Changing a minibinder one residue at a time against a YdhG-like protein

The target was a YdhG-like domain-containing protein from Gammaproteobacteria.

Target sequence: MQPELQTRFNSYPPQAQQQLEAIRQLILTVAAEQALGYVEESIKWGEASFLVKGGTAIRIDWKAKDPEFVKLFFHCQTRLVETFREIYPAELRYEGNRAVLVPLTANIQHLPLAHCILLAMRYHQLKHLPLLGASPGDH

Starting minibinder sequence: SSNEGLTPEERRRKRRQIRRKIRQIRRKLRRIAKIARKLAFFKRILAKTTDPEKRKILKKIIGKLEDAMDALIQEIKDLLDDIEKLQ

A model of the two together, with the target as the first chain:
Amino acid sequence: MQPELQTRFNSYPPQAQQQLEAIRQLILTVAAEQALGYVEESIKWGEASFLVKGGTAIRIDWKAKDPEFVKLFFHCQTRLVETFREIYPAELRYEGNRAVLVPLTANIQHLPLAHCILLAMRYHQLKHLPLLGASPGDH
Amino acid sequence: SSNEGLTPEERRRKRRQIRRKIRQIRRKLRRIAKIARKLAFFKRILAKTTDPEKRKILKKIIGKLEDAMDALIQEIKDLLDDIEKLQ
């Protein structure tokens, strides 16, 4: 972990830090399991940012205004959050056109975050497909 | 390929993309300014209001306006990142 990113993570309340680290590990795991290459980790606008070639940035943070959640952020002009709402209307919580909200107490392994992360990491090849290639109609 | 840079056409297209994003940012800044004025108005009313039911309604309105402003700020940050990437 880069020193600047470690410093940001150390600044969070303990429960938020733990949940954000779990999400960071999930992001790294998805990239590794799907052979997506190097994950560039950085700080953008005070938020941890994760980017692979061919994808769009995934950002994560905890906001004191919403202390019960950590958040994953996706670029507002992508179809990502719009698509997530369609395929996971009951499984995830959303804010605006940019954010997925995760309770500090949630077990993230029971949430479909890995799929959301994968869609973001493959965004440029998927962006022209209906629902980014997902098939919620098979439900 | 040992291509050192972008073609003139690629550079022109990037400049057009940057100009479009700057226009989008300007529009969002104007919307933020309008929301800020509405926030100031409703916060002044809340400060004068003692009825618990009216205070609840005012706090809800203020909260929605703050959420809208935060969303616009984040959209501007995304557009600024896009501009940096195009340069």
């Amino acid at each position: 972990m880069q020193p600047e990113l470690q410093t940001r993570f150390n600044s969070y309340p303990p429960q938020a830090q733990q949940q954000l680290e779990a999400i960071r590990q999930l992001i790294l795991t998805v990239a590794a399991e799907q052979a997506l290459g190097y994950v560039e980790e950085s700080i953008k606008w005070g938020e941890a940012s994760f980017l692979v070639k061919g994808g769009t940035a995934i950002r994560i943070d905890w906001k004191a205004k919403d202390p019960e959640f950590v958040k994953l952020f996706f670029h507002c002009q992508t179809r990502l959050v719009e698509t997530f709402r369609e395929i996971y209307p009951a499984e995830l919580r959303y804010e605006g056109n940019r954010a997925v909200l995760v309770p500090l107490t949630a077990n993230i392994q029971h949430l479909p975050l890995a799929h959301c992360i994968l869609l973001a990491m493959r965004y440029h090849q998927l962006k022209h497909l209906p629902l980014l290639g997902a098939s919620p109609g098979d439900h | 390929s040992s291509n050192e840079g972008l073609t003139p056409e690629e550079r022109r297209r990037k400049r057009r993309q940057i100009r479009r994003k700057i226009r989008q940012i300007r529009r969002k800044l104007r919307r933020i300014a309008k929301i800020a004025r509405k926030l100031a108005f409703f916060k002044r009313i809340l400060a004068k209001t003692t009825d618990p039911e009216k205070r609840k309604i005012l706090k809800k309105i203020i909260g929605k306006l703050e959420d809208a402003m935060d969303a616009l700020i984040q959209e501007i940050k995304d557009l600024l990142d896009d501009i940096e990437k195009l340069q």

All structures and outcomes described here were computed predictions, and none was verified by measurement.

The first mutant carried D78N, in the binder's second helix. Asp78 lay against the target's His75 and Cys76, hydrogen-bonded to the backbone of that cysteine, and formed a salt bridge with target Arg98. The mutant was predicted to be a poorer binder than the starting design, which remained the incumbent, the best design so far. It could not be placed reliably on the target. Asparagine is close to aspartate in shape but is neutral, so it probably gave up the salt bridge and offered nothing in return.

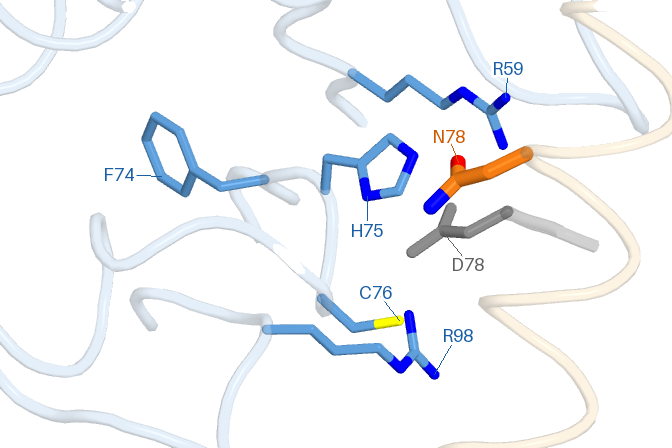
D78N, with the old side chain in gray, the new one in orange, and target Arg59, Phe74, His75, Cys76 and Arg98 in blue. These views use one predicted model apiece and draw its polar contacts as dashes; the text goes by what most predictions agree on, which may be fewer bonds.

A36I enlarged an alanine in the binder's first helix that had no consistent contact with the target. This mutant was predicted to bind about as well as the incumbent and was not kept. Isoleucine did not engage the target either, so its extra hydrophobic bulk presumably added nothing to the interface.

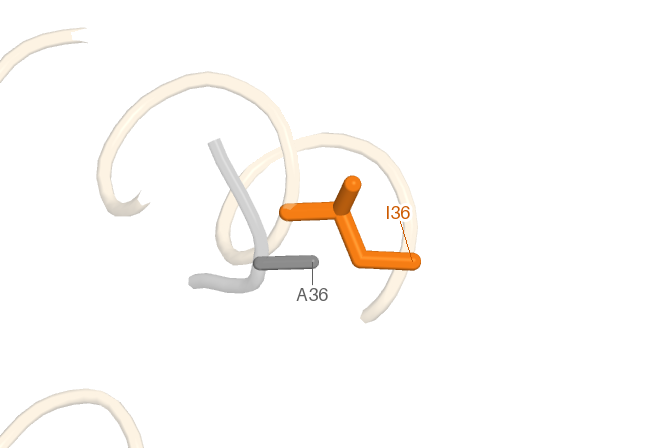
A36I, with no target residue near enough to draw.

L79E put a negative charge in place of the binder's Leu79, which grazed target Gln77 from the second helix. All told, the mutant was expected to bind more weakly, and its position on the target was uncertain. So faint a contact hardly explained the loss, though the leucine may have supported the binder's own packing in a way that a charged side chain could not.

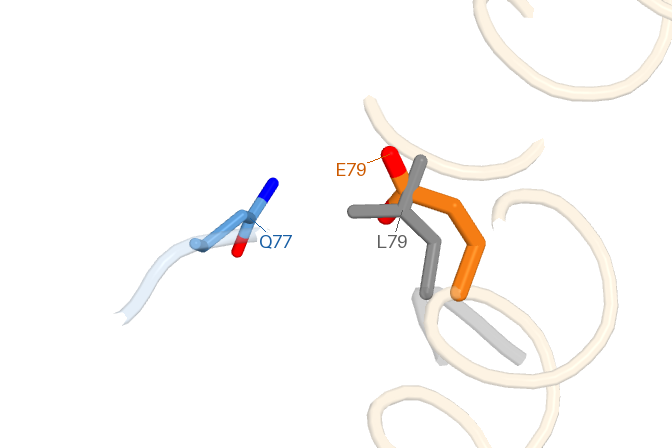
L79E beside target Gln77.

D78T replaced the binder aspartate that touched target His75 and Cys76 and paired with target Arg98. The predicted result was a weaker binder than the incumbent, with no dependable bound arrangement. Threonine can form hydrogen bonds, but it is uncharged and was probably too small to make up for the salt bridge. Its branching next to the backbone also tends to suit helices poorly.

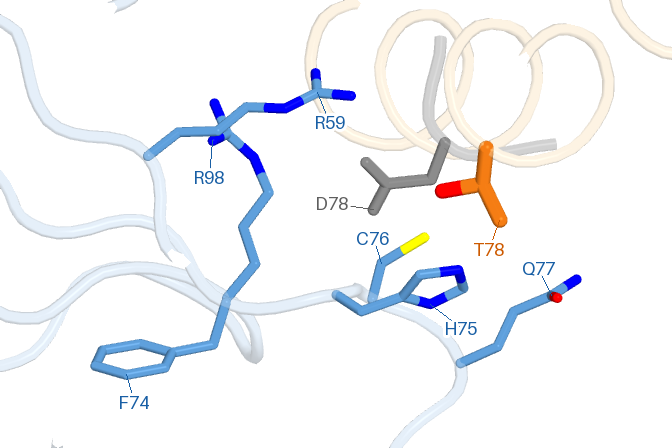
D78T among target Arg59, Phe74, His75, Cys76, Gln77 and Arg98.

K77E reversed the charge of the binder's Lys77, a second-helix residue that rested on target Trp45. Here the prediction was worse binding, and no clear docking emerged. Lysine can lay its long hydrocarbon stem along an indole ring, whose electron-rich face also favors a positive charge. The shorter, negative glutamate plausibly suited that ring less well.

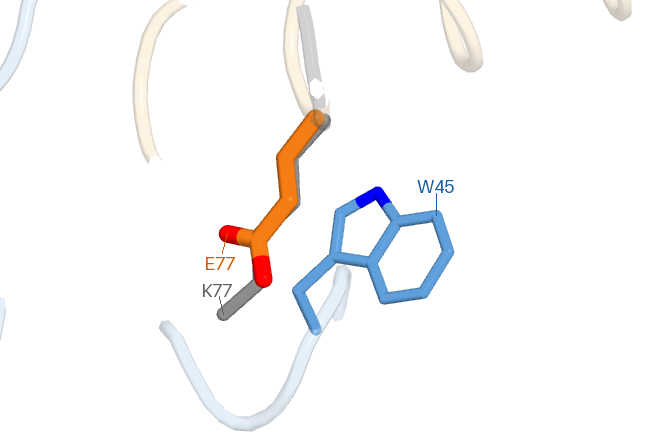
K77E near target Trp45, with the mutant laid onto the earlier design's pose.

L79I exchanged the binder leucine at the fringe of target Gln77 for its isomer. Overall, predicted binding was essentially unchanged, and the incumbent stood. Isoleucine brushed the same glutamine just as lightly. Set beside L79E, this suggested that hydrophobic character mattered more here than exact shape.

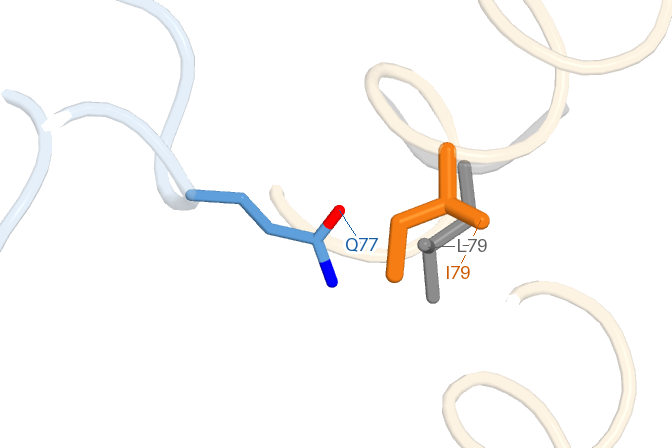
L79I beside target Gln77.

D78L made binder position 78 hydrophobic, where aspartate had met the target's His75, Cys76 and Arg98. This was expected to be a poorer binder than the incumbent, and its placement was too doubtful to read contacts from. Leucine's side chain can supply neither the salt bridge nor the hydrogen bond, and whatever packing it offered was apparently too little to repay them.

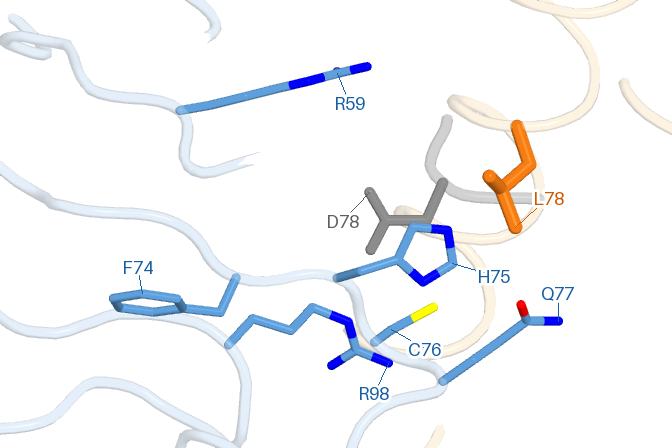
D78L among target Arg59, Phe74, His75, Cys76, Gln77 and Arg98.

L79M introduced a longer, more flexible side chain where the binder's leucine only skimmed target Gln77. The mutant was modelled as binding about the same and was set aside. Methionine did settle against that glutamine, but an added contact with a polar loop residue seemed to be worth little.

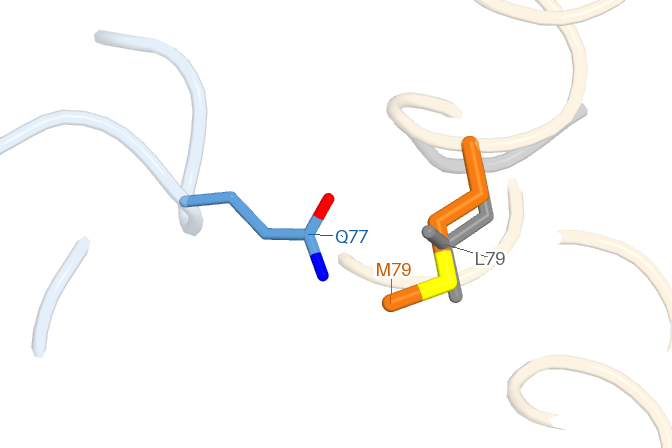
L79M beside target Gln77.

K48Q removed a positive charge from the binder's first helix, at a lysine with no lasting target contact. On balance, the mutant was expected to bind no differently, and it was not carried forward. The glutamine also stayed off the target. Elsewhere, binder Asp81 gained packing against target Trp45, to no evident benefit.

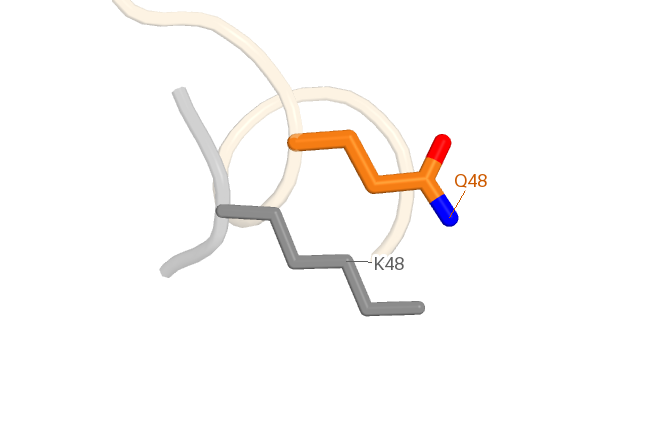
K48Q, with no target residue within drawing range.

E75S shortened the binder's Glu75, which leaned on target Cys76 from the second helix. The mutant was predicted to bind less well than the incumbent, and its fit on the target was unresolved. Serine lacks both the reach and the charge of glutamate, and either loss could have been responsible.

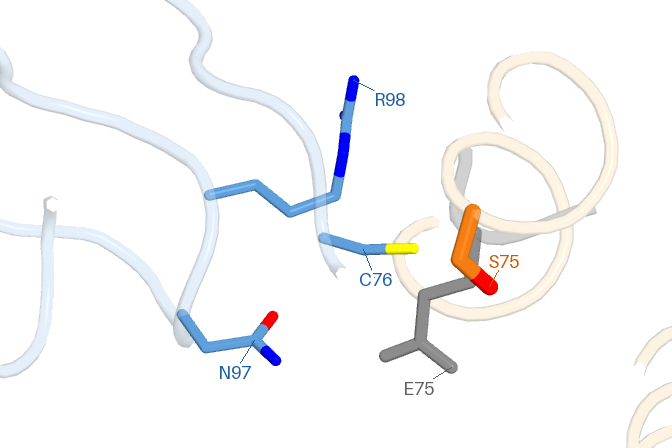
E75S with target Cys76, Asn97 and Arg98.

N3E added a negative charge to the loop at the binder's amino terminus, where Asn3 made no regular contact with the target. The predicted result was much the same binding, so the incumbent stayed. The glutamate found no steady partner either, and probably lay too far from the interface to matter.

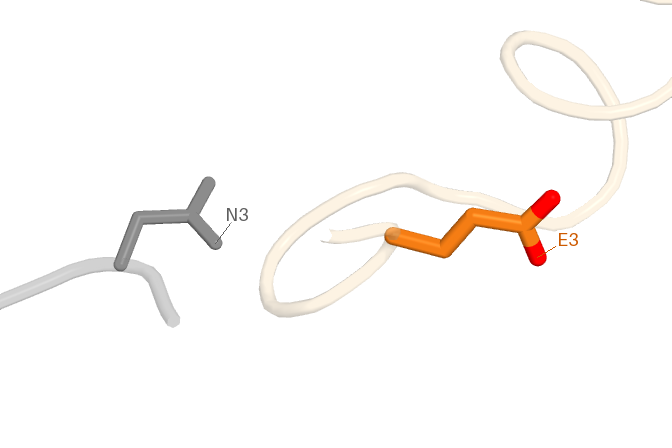
N3E, with the old binder laid onto the new pose and no target residue close enough to show.

E75Q swapped the binder glutamate lying against target Cys76 for its neutral amide. All told, computed binding was weaker, and there was no trustworthy bound structure. Because glutamine keeps the length of glutamate, this mutant and E75S together pointed to the negative charge. Longer-range attraction to a basic residue such as target Arg98 was one possibility, although the glutamate had shown no salt bridge.

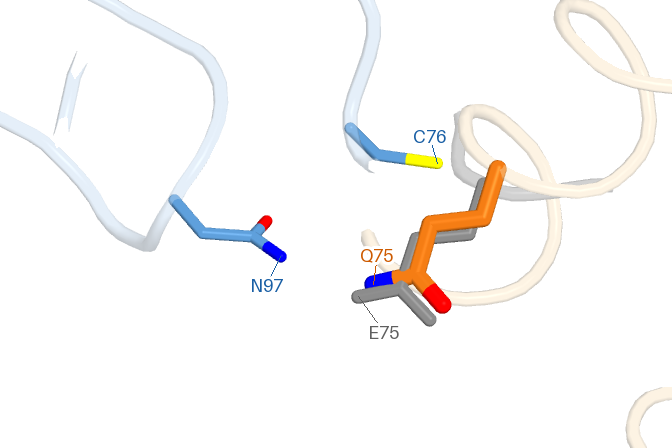
E75Q with target Cys76 and Asn97.

Q74D placed a shorter, acidic side chain in the binder's second helix, where Gln74 had hydrogen-bonded to target Arg98 and lain against it. This was predicted to be a far better binder, and it became the new incumbent. Asp74 kept the packing and formed a salt bridge with the arginine. Turning a neutral hydrogen bond into a charge pair was the probable source of the large gain.

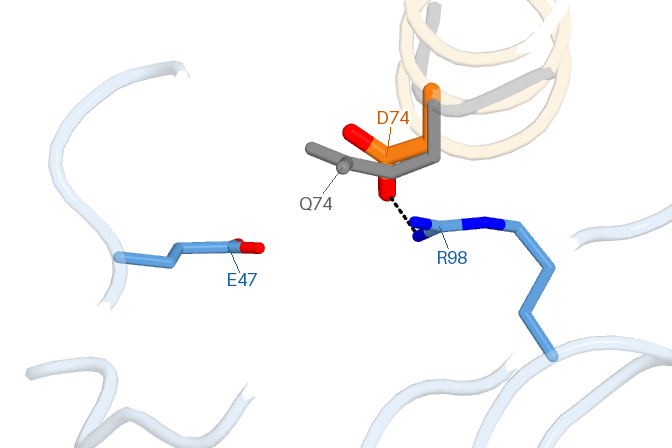
Q74D with target Glu47 and Arg98.

D78W was made on the design that now carried Q74D. There, binder Asp78 packed against target His75 and Cys76, made hydrogen bonds involving backbone atoms with both, and held its salt bridge to target Arg98. The mutant was predicted to bind better and took over as the incumbent, with both mutations retained. Trp78 gave up those polar links and spread across the target's Ala57, Arg59, Phe73, Phe74, His75 and Cys76. Binder Asp74 also came close to the like charge of target Glu47.

The broad indole ring probably buried enough of this partly hydrophobic surface to outweigh what was lost. It may have helped that binder Asp74 was already paired with target Arg98, but tryptophan was never tried without it. The earlier mutations at position 78 had all been made alongside binder Gln74, so they were not strictly comparable.

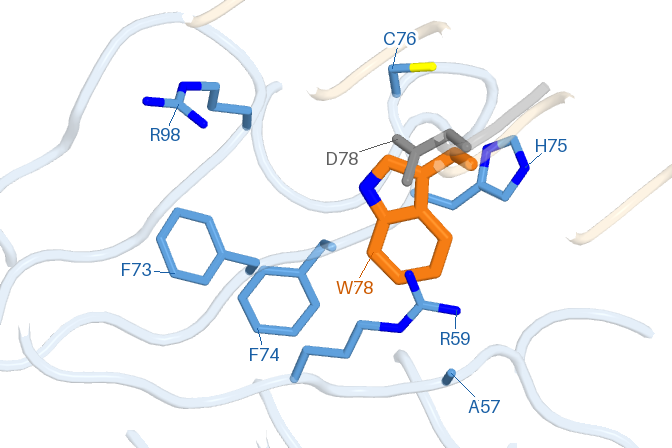
D78W among target Ala57, Arg59, Phe73, Phe74, His75, Cys76 and Arg98.

W78Y substituted another aromatic residue for the binder tryptophan that covered target Ala57, Arg59 and the stretch from Phe73 to Cys76. Overall, the mutant was expected to bind far more weakly than the incumbent. Tyrosine still touched the target's Arg59, Phe74 and His75 but no longer reached Ala57, Phe73 or Cys76. Aromatic character alone was apparently insufficient, and the size and shape of the fused rings seemed to count.

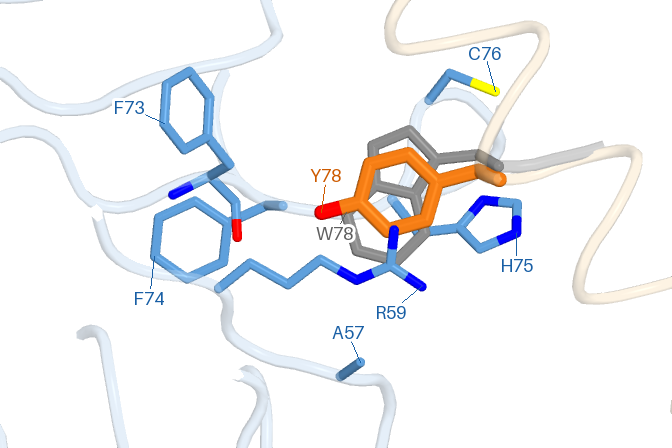
W78Y among target Ala57, Arg59, Phe73, Phe74, His75 and Cys76.

D74E lengthened by one methylene the binder aspartate that packed and paired with target Arg98 near target Glu47. The mutant was modelled as a poorer binder than the incumbent. Glutamate still lay against the arginine and near the like charge, but the salt bridge was gone. The longer side chain probably carried its carboxylate out of position, keeping the repulsion while losing much of the attraction.

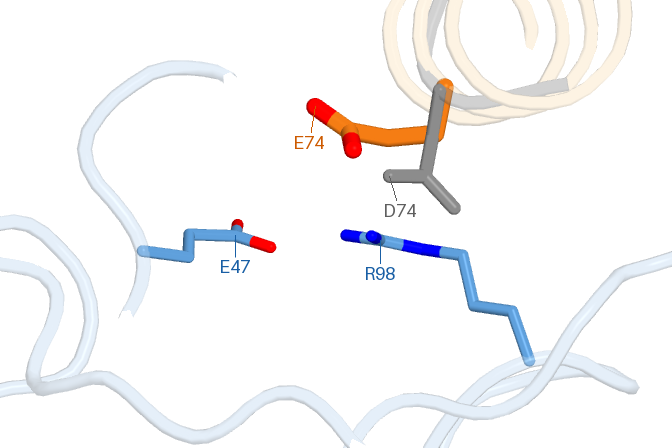
D74E with target Glu47 and Arg98.

W78T put a small, polar residue in place of the binder tryptophan spanning the target surface around Phe73 and Phe74. The prediction was far worse binding, with no well-defined position on the target. Threonine presumably could supply neither the wide packing of tryptophan nor the charge of the original aspartate.

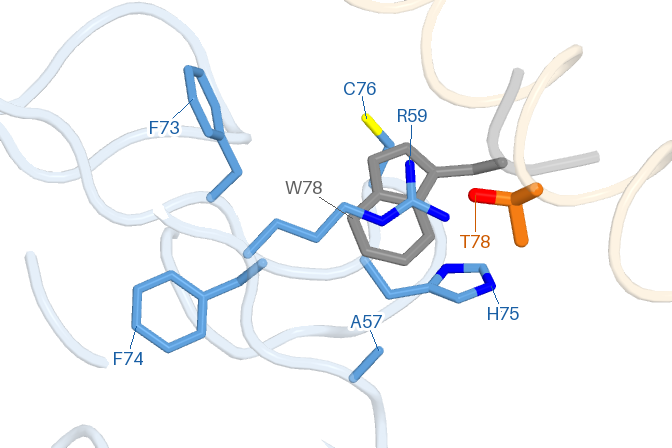
W78T among target Ala57, Arg59, Phe73, Phe74, His75 and Cys76.

The best design overall carried Q74D and D78W. It was predicted to bind far better than the starting design, and its interface was modelled with confidence.

Final sequence: SSNEGLTPEERRRKRRQIRRKIRQIRRKLRRIAKIARKLAFFKRILAKTTDPEKRKILKKIIGKLEDAMDALIDEIKWLLDDIEKLQ

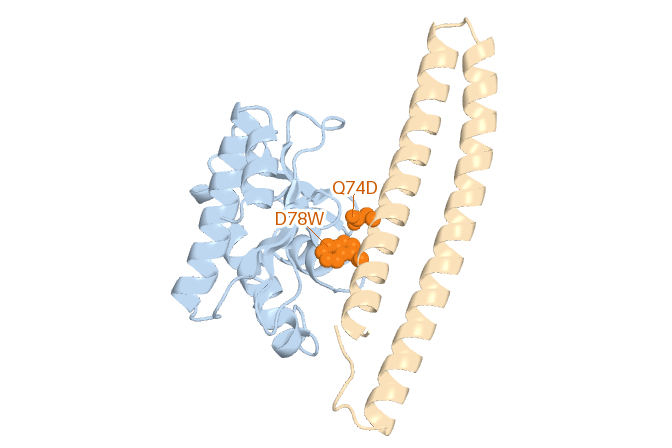
The whole final complex, with the target in pale blue, the binder in pale orange, and the side chains changed by Q74D and D78W as orange spheres.

Against this target, the predictions favored an interface carried mainly by the binder's second helix. At position 74 they preferred aspartate, whose short acidic side chain paired with target Arg98. Alongside it they preferred tryptophan at 78, covering target Ala57, Arg59 and Phe73 through Cys76. They also favored keeping binder Glu75 against target Cys76, binder Lys77 on target Trp45, and a hydrophobic residue at binder position 79, where leucine, isoleucine and methionine served about equally.

Other modelled contacts were never tested by mutation. Binder Asp67 and Asp70 formed salt bridges with target Lys65, as did binder Asp81 with target Arg59. Binder Leu80 and Asp81 met target Trp45, binder Asp82 hydrogen-bonded to target His75, and the binder's first helix reached target Gln77 through Lys21 and Gln24.

Within the binder, the predictions argued against glutamate at 74, 77 or 79, serine or glutamine at 75, and asparagine, threonine, leucine or tyrosine at 78. They gave no reward for the mutations away from the interface at 3, 36 and 48. What they favored was a well-placed acid facing the target's Arg98 and a large, flat ring on the surface beside it.